Client: What chemical problem does this site pose for an antibody? The target is a DNA polymerase beta domain protein region from Natranaerobiales.

Target sequence: MEVKKICEILSDYFSKEEKVACVYLFGSTVNDDVKKNNDIDVAILFEENCSSFNRFDKRLEYASKLEDIFQKEVDVVNLESCDLYFIRQVMLNNILVLEKNRDRRVSFEVKQRKLFFDMKHLYDRYYDQMLKRLERGEEDG

Starting Fv: VH: QVQLVESGGGVVQPGRSLRLSCAASGFPIRAVNTHWVRQTPDRGLEWVAIIEGTTGDKFYADSVKGRFTISRDNYKNTLYLQMNSLRAEDTAVYFCARRNTSLPFSRHFAYWGQGTLVTVSS VL: DIQMTQSPSTLSASVGDRVTITCRASQSIRHHLAWYQQKPGKAPKLLIYKRSNLQTGVPSRFSGSGSGTEFTLTISGLQPDDFVTYYCLQYNSGYTFGQGTKVEIK

Modelled complex:
Amino acid sequence: MEVKKICEILSDYFSKEEKVACVYLFGSTVNDDVKKNNDIDVAILFEENCSSFNRFDKRLEYASKLEDIFQKEVDVVNLESCDLYFIRQVMLNNILVLEKNRDRRVSFEVKQRKLFFDMKHLYDRYYDQMLKRLERGEEDG
Amino acid sequence: QVQLVESGGGVVQPGRSLRLSCAASGFPIRAVNTHWVRQTPDRGLEWVAIIEGTTGDKFYADSVKGRFTISRDNYKNTLYLQMNSLRAEDTAVYFCARRNTSLPFSRHFAYWGQGTLVTVSS
Amino acid sequence: DIQMTQSPSTLSASVGDRVTITCRASQSIRHHLAWYQQKPGKAPKLLIYKRSNLQTGVPSRFSGSGSGTEFTLTISGLQPDDFVTYYCLQYNSGYTFGQGTKVEIK
């Protein structure tokens, strides 16, 4: 199934979902144009007023329903509950399938990008400290 | 090189409190979801708690909810488990764990510490 | 809440044997299953994730299969280091481990 058709089906399906702020397609399906039966990987950003319980139940419901529609494995994640590295991986290579709340999406993405670069700065400094220890040869142990 | 090292285990009486630490190295702890998992001979492995890296949101197994608190110190790069109102059934080896961040959709545990033993007995 | 039932609890075998360990979920976990190996006094070691994906550095004699509610770990040609305990983990909804299977030398 072509990526364009996958996006159309996802957009139609989620257009009715009131608590969904936006939907991303990501993973191997974005880059791999249908040679193998790759899993369909879907990330959802929920509205801020959606309770943790409702987001949890809806994620599982969406995965089950979409597997019935696509006749292949579908993974659905609550993007906001993912860790920083996973969110960054999604943001670097995705298709924005549906945007029902632009302000929510933009605010989320700006915050996540800032957090990622803040953590990258700390990581680079930690790596530098490790190199200084290796130069001294005394800090192992 | 990801490393997780637990400490703070020991022998305590029922009803008392204990705080476990998990020193993380090779990654910023705020960037990753981190978990506590415990193991007993009779119940095997049991997930205990998660703190989400980006949101700081915390979730607990029903068996510990209300008694245990997961937390972290980003400056010390350390994960904590505060265990209050301890019971004999909380006796276990406690591990901290995290996923492999190089794998998409890998919510399972790929990196583990060595564990720290907590014994709750009168 | 998803329960995981692992069988057998104990399995006796010889070096070179092919063995199969089964995990059954109380409801569908789709493909979100991992297998772990645990040596005495050590933390669990990841073998397989997403039901059948071999973790880097794990020998190819380990393989996984299944879907929905029933999953298997197969070890083709047991080696001396394989006589330890194995656990499955579902990570579809929360996290639930099977109770373990100890593989013992016959």

Consultant: The site mixes exposed carboxylates with aromatic and aliphatic side chains, so a binder must cover nonpolar surface while compensating any charges it takes out of water. Every structure here is a prediction, and every binding outcome is computed from those structures, not measured.

Numbering runs sequentially along each chain. Antibody residues carry HC or LC, for heavy or light chain, and unprefixed residues belong to the target.

Client: What happens with HC p.Phe105Arg in CDR-H3 plus LC p.Ser93Pro in CDR-L3?

Consultant: Predicted binding is far weaker, so the start remains the running best. HC Phe105 lies against Phe26, Val77, Phe86, Asp41 and Asp75. Arginine forms salt bridges with Asp39 and Asp41 but abandons the hydrophobic partners, while LC Pro93 settles against Phe56 and Leu60. The bridges may not repay the cost of burying a charge, though the proline could also be responsible.

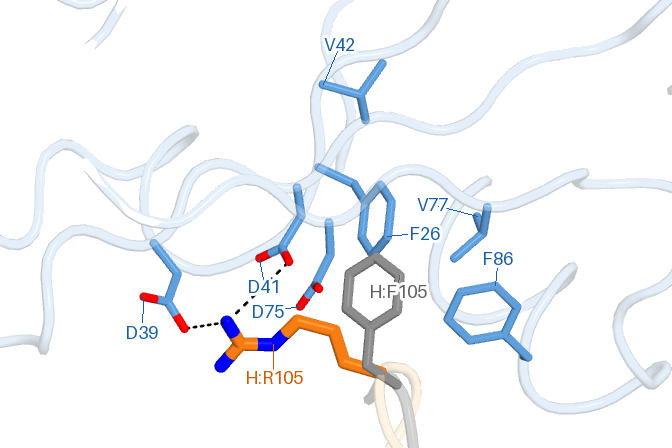
HC p.Phe105Arg near Phe26, Asp39, Asp41 and Phe86, with the old side chain gray, the new one orange and target residues blue. These views use one predicted model apiece and draw its polar contacts as dashes; the text goes by what most predictions agree on, which may be fewer bonds.

Client: And HC p.Phe105Asn alone?

Consultant: Predicted affinity is about the same, and the mutant is not kept. Asparagine stays against Phe86 and hydrogen-bonds to Asp75, which may offset the packing lost with the ring.

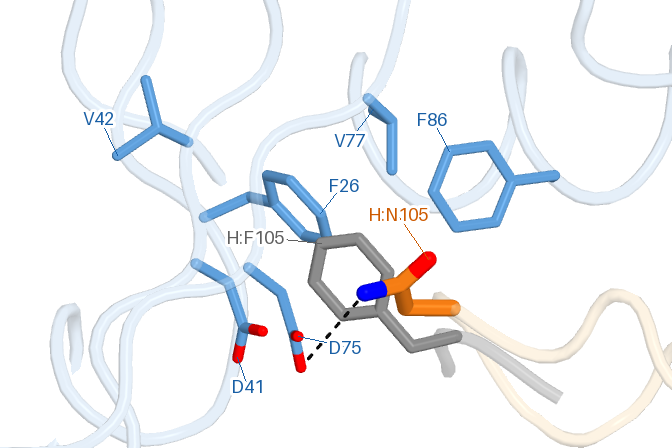
HC p.Phe105Asn with Phe26, Asp75, Val77 and Phe86.

Client: How about HC p.Glu52Ser in CDR-H2 with LC p.Asn92Tyr in CDR-L3?

Consultant: The pair is expected to reduce affinity and is dropped. The short serine loses the glutamate's hydrogen bond to Ser81. LC Tyr92 keeps the backbone bond to Arg59 and adds contact with Leu60, but elsewhere bonds to the Glu80 and Val74 backbones disappear. Those polar losses may outweigh the added packing; neither replacement is isolated.

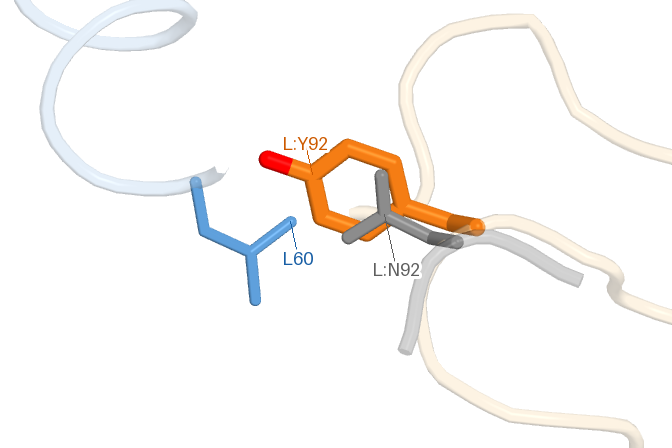
LC p.Asn92Tyr beside Leu60.

Client: What do HC p.Gly53Ala and HC p.Thr54Ser do in CDR-H2?

Consultant: The modelled interaction gets stronger, making this mutant the running best. Alanine's methyl group rests on Asp83, where glycine has no lasting contact. Serine gives up threonine's bonds to the Glu80 and Cys82 backbones and its packing around Leu84, Ile87 and Leu115, and hydrogen-bonds to Gln112 instead. The loop may fit better with its bulk redistributed, but the credit belongs to the pair.

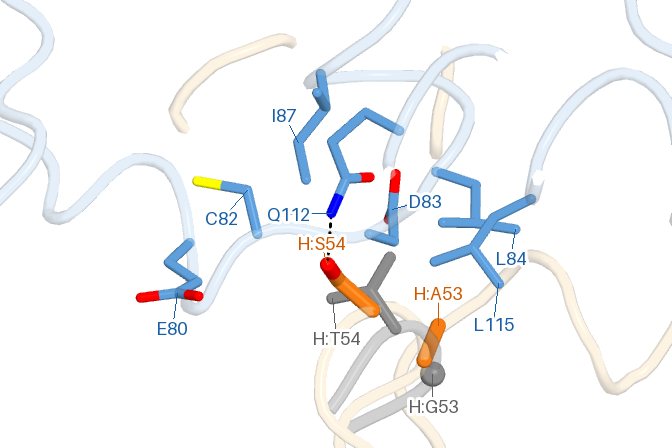
HC p.Gly53Ala and HC p.Thr54Ser with Glu80, Asp83, Leu84 and Gln112.

Client: Suppose HC p.Ala53Gly is combined with HC p.Phe105Tyr?

Consultant: By the score it is level with the running best, which stands. Glycine loses the Asp83 contact, while tyrosine keeps Val77 and trades Phe26, Asp41 and Asp75 for Cys82 and Phe86. Both replacements could be neutral, or they could cancel.

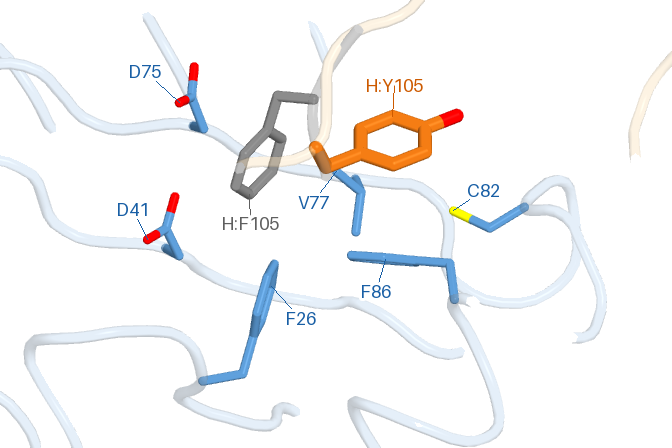
HC p.Phe105Tyr among Phe26, Val77, Cys82 and Phe86.

Client: What about HC p.Glu52Asn with LC p.His32Lys in CDR-L1?

Consultant: Predicted binding hardly changes, so neither is kept. Asparagine bonds to the Ser81 backbone, and lysine turns a glancing contact with Asp75 into a salt bridge. However, the antibody shifts, HC Phe105 leaves Asp75 and Val77, and LC His31 loses its bond to Asp75. Gains and losses appear to balance.

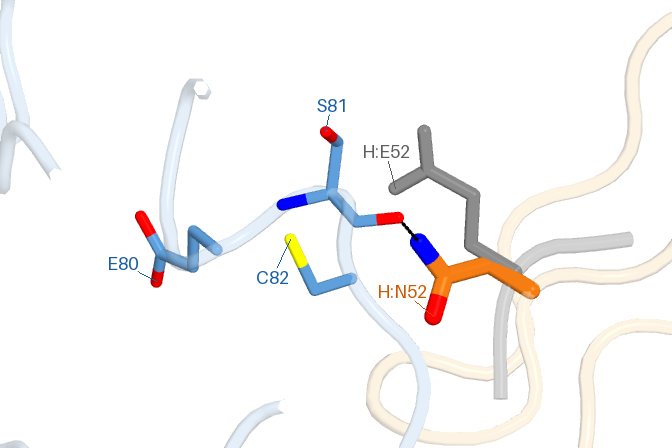
HC p.Glu52Asn with Glu80, Ser81 and Cys82.

Client: How does HC p.Thr101Val in CDR-H3 fare?

Consultant: It is expected to leave affinity much as it is, and is set aside. Valine, similar in shape but without the hydroxyl, stays on Tyr85 and reaches Met130 and Asp140. Asp140 also gains a salt bridge with HC Arg98, yet the wider footprint brings no evident benefit.

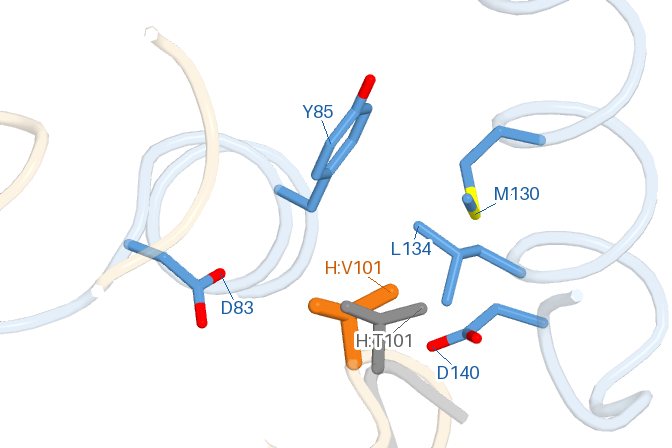
HC p.Thr101Val with Tyr85, Met130 and Asp140.

Client: And HC p.Asn33Asp in CDR-H1 with HC p.Thr55Asp in CDR-H2?

Consultant: Predicted affinity is lower, and the running best holds. HC Asn33 bonds to the Ser81 backbone and touches Asp83, while HC Thr55 rests on Glu80. The aspartates lose these contacts and put negative charge beside Asp83 and Glu80, so repulsion at either spot is a plausible cause.

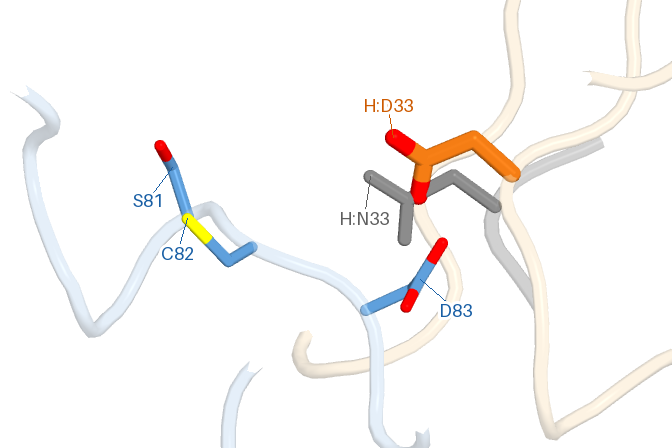
HC p.Asn33Asp with Ser81, Cys82 and Asp83.

Client: What follows from HC p.Asn33Lys with LC p.Arg51Thr in CDR-L2?

Consultant: The modelled interaction gets weaker, so both are discarded. Lysine retains the bond to the Ser81 backbone and contacts Cys82 and Asp83, although HC Glu52 loses its bond to Ser81. Threonine cannot reproduce the salt bridge from LC Arg51 to Glu73. Either that missing bridge or the lysine's bulk could account for the decline.

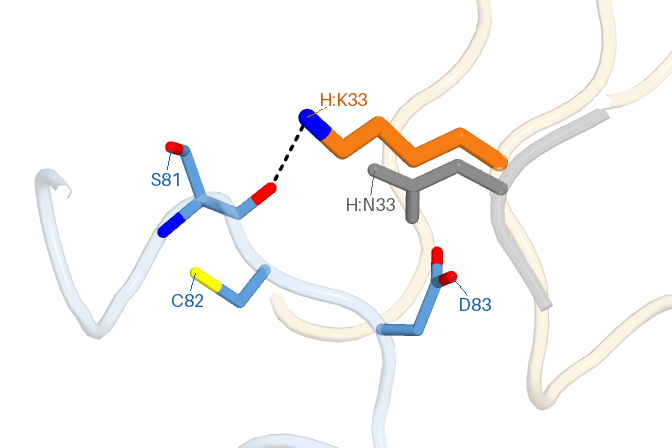
HC p.Asn33Lys beside Ser81, Cys82 and Asp83.

Client: What of HC p.Thr101Glu and HC p.Tyr111His, both in CDR-H3?

Consultant: Predicted binding is essentially unchanged, and neither carries forward. Glutamate lies on Tyr85 as threonine does, and neither ring at HC position 111 engages the target consistently. HC position 101 seems tolerant of quite different chemistries.

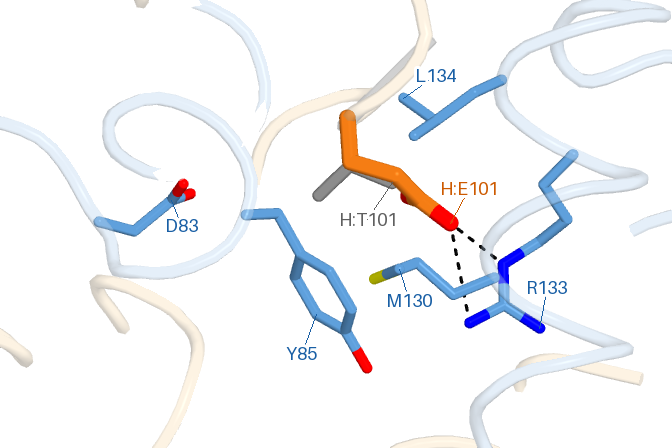
HC p.Thr101Glu with Tyr85, Met130 and Arg133.

Client: And HC p.Asn100Asp in the same loop?

Consultant: This replacement is expected to enhance affinity and joins the running best. Neither the amide nor the carboxylate holds a stable contact with the target, so the contacts do not explain the gain.

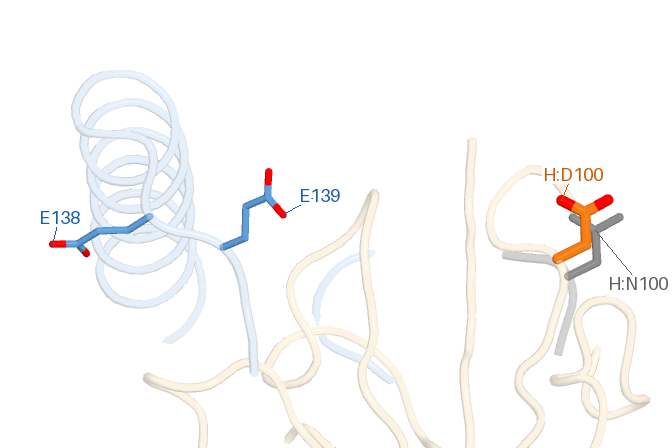
HC p.Asn100Asp with Glu138 and Glu139.

Client: How do HC p.Val32Tyr in CDR-H1 and HC p.Phe59Leu in CDR-H2 compare with that?

Consultant: The mutant roughly ties by the score and is not adopted. The larger tyrosine keeps valine's contact with Tyr85 and extends to Asp83, while leucine loses phenylalanine's contact with the target's Ser52.

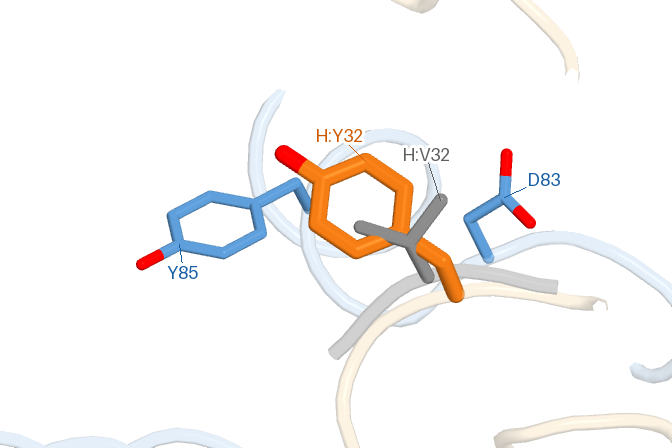
HC p.Val32Tyr with Asp83 and Tyr85.

Client: What about HC p.Pro28Asp in CDR-H1 with LC p.Arg30Gln in CDR-L1?

Consultant: Predicted affinity stays similar, leaving the running best in place. Aspartate keeps proline's contact with Met119 but loses Tyr123. Glutamine exchanges the Glu67 salt bridge for a hydrogen bond and still bonds to the Val74 backbone. The antibody repositions, bringing HC Phe105 onto Gln89 and Val90, perhaps offsetting lost bonds from LC His31 and LC His32 to Asp75.

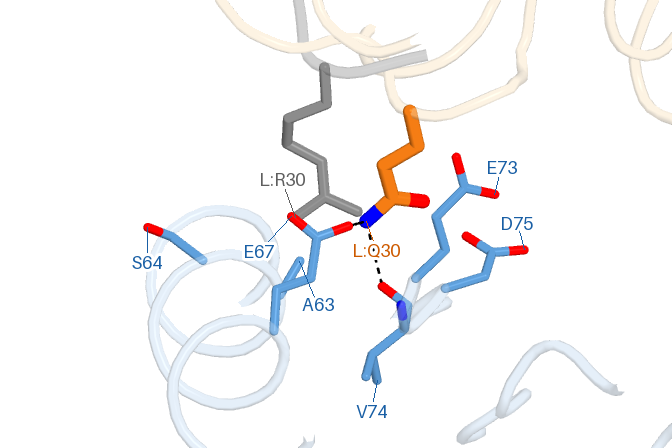
LC p.Arg30Gln with Glu67, Glu73 and Val74.

Client: What happens with HC p.Phe59Ile plus LC p.His32Leu?

Consultant: Predicted binding is stronger, and this becomes the running best. Both replacements actually shed contacts: isoleucine leaves the target's Ser52, and leucine only grazes Asp75, without histidine's hydrogen bond. Elsewhere, HC Phe105 gains Gln89 and Val90, LC Ser93 moves from Phe56 to Leu60, and HC Glu52 loses its bond to Ser81. The benefit may come from this repacking, but cannot be assigned to either replacement.

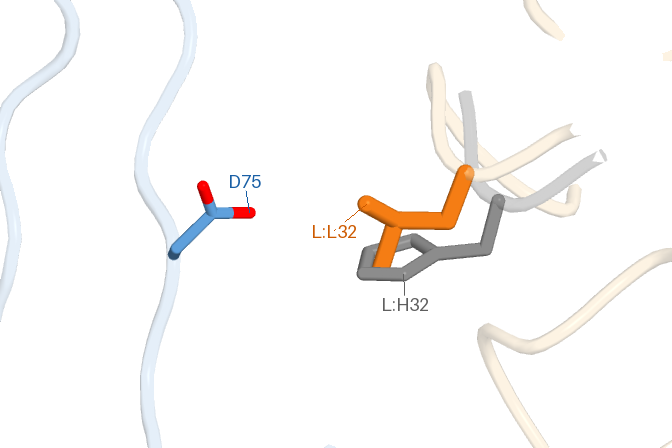
LC p.His32Leu beside Asp75.

Client: And HC p.Glu52Asp with HC p.Phe105Asp?

Consultant: That mutant is far inferior by the score and is rejected. HC Asp105 loses the ring's contacts with Phe26, Gly27, Phe86, Gln89 and Val90, and sits near the like charges of Asp41 and Asp75. The shortened HC Asp52 scarcely reaches Ser81, and HC Ser54 loses its bond to Gln112. Repulsion and lost packing at HC position 105 are likely contributors, though both replacements may matter.

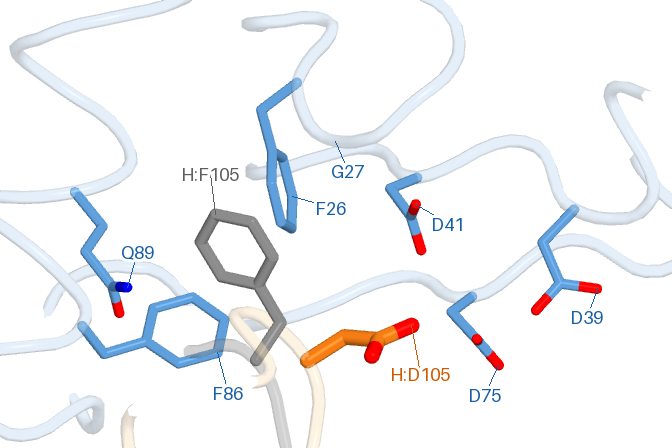
HC p.Phe105Asp with Phe26, Asp41, Asp75 and Phe86.

Client: Which design is best overall?

Consultant: The one carrying HC p.Gly53Ala, HC p.Thr54Ser, HC p.Phe59Ile, HC p.Asn100Asp and LC p.His32Leu. Its predicted binding is far stronger than the start's, and its interface is modelled with confidence.

Final Fv: VH: QVQLVESGGGVVQPGRSLRLSCAASGFPIRAVNTHWVRQTPDRGLEWVAIIEASTGDKIYADSVKGRFTISRDNYKNTLYLQMNSLRAEDTAVYFCARRDTSLPFSRHFAYWGQGTLVTVSS VL: DIQMTQSPSTLSASVGDRVTITCRASQSIRHLLAWYQQKPGKAPKLLIYKRSNLQTGVPSRFSGSGSGTEFTLTISGLQPDDFVTYYCLQYNSGYTFGQGTKVEIK

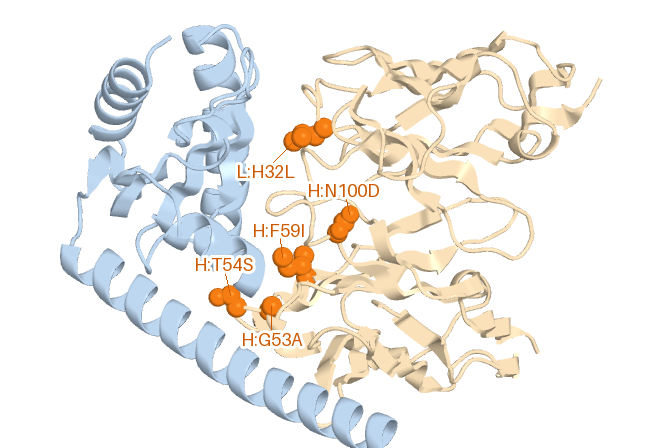
The whole final complex, with the target pale blue, the binder pale orange and side chains that differ from the start as orange spheres.

Client: So what does this target want from a binder?

Consultant: The predictions favor a light chain that meets the acids with cations and hydrogen-bond donors: LC Arg30 at Glu67, LC His31 at Glu67 and Asp75, LC Lys50 at Asp39 and Asp75, and LC Arg51 at Glu73. On the heavy chain, HC Arg99 pairs with Asp83, the neutral amide of HC Asn33 bonds to the Ser81 backbone, and the rest of CDR-H1 covers Leu84, Tyr85, Met119 and Tyr123.

They also favor an uncharged residue at HC position 105, where phenylalanine packs broadly and asparagine does about as well. Small HC Ala53 and HC Ser54 help as a pair, as do aliphatic HC Ile59 and LC Leu32, while HC Asp100 helps for no visible reason.

They argue against new carboxylates facing Asp41, Asp75, Glu80 or Asp83, and against either charge at HC positions 33 and 105, although all those warnings come from double replacements. Even on this acidic surface, an added salt bridge does not guarantee higher predicted affinity.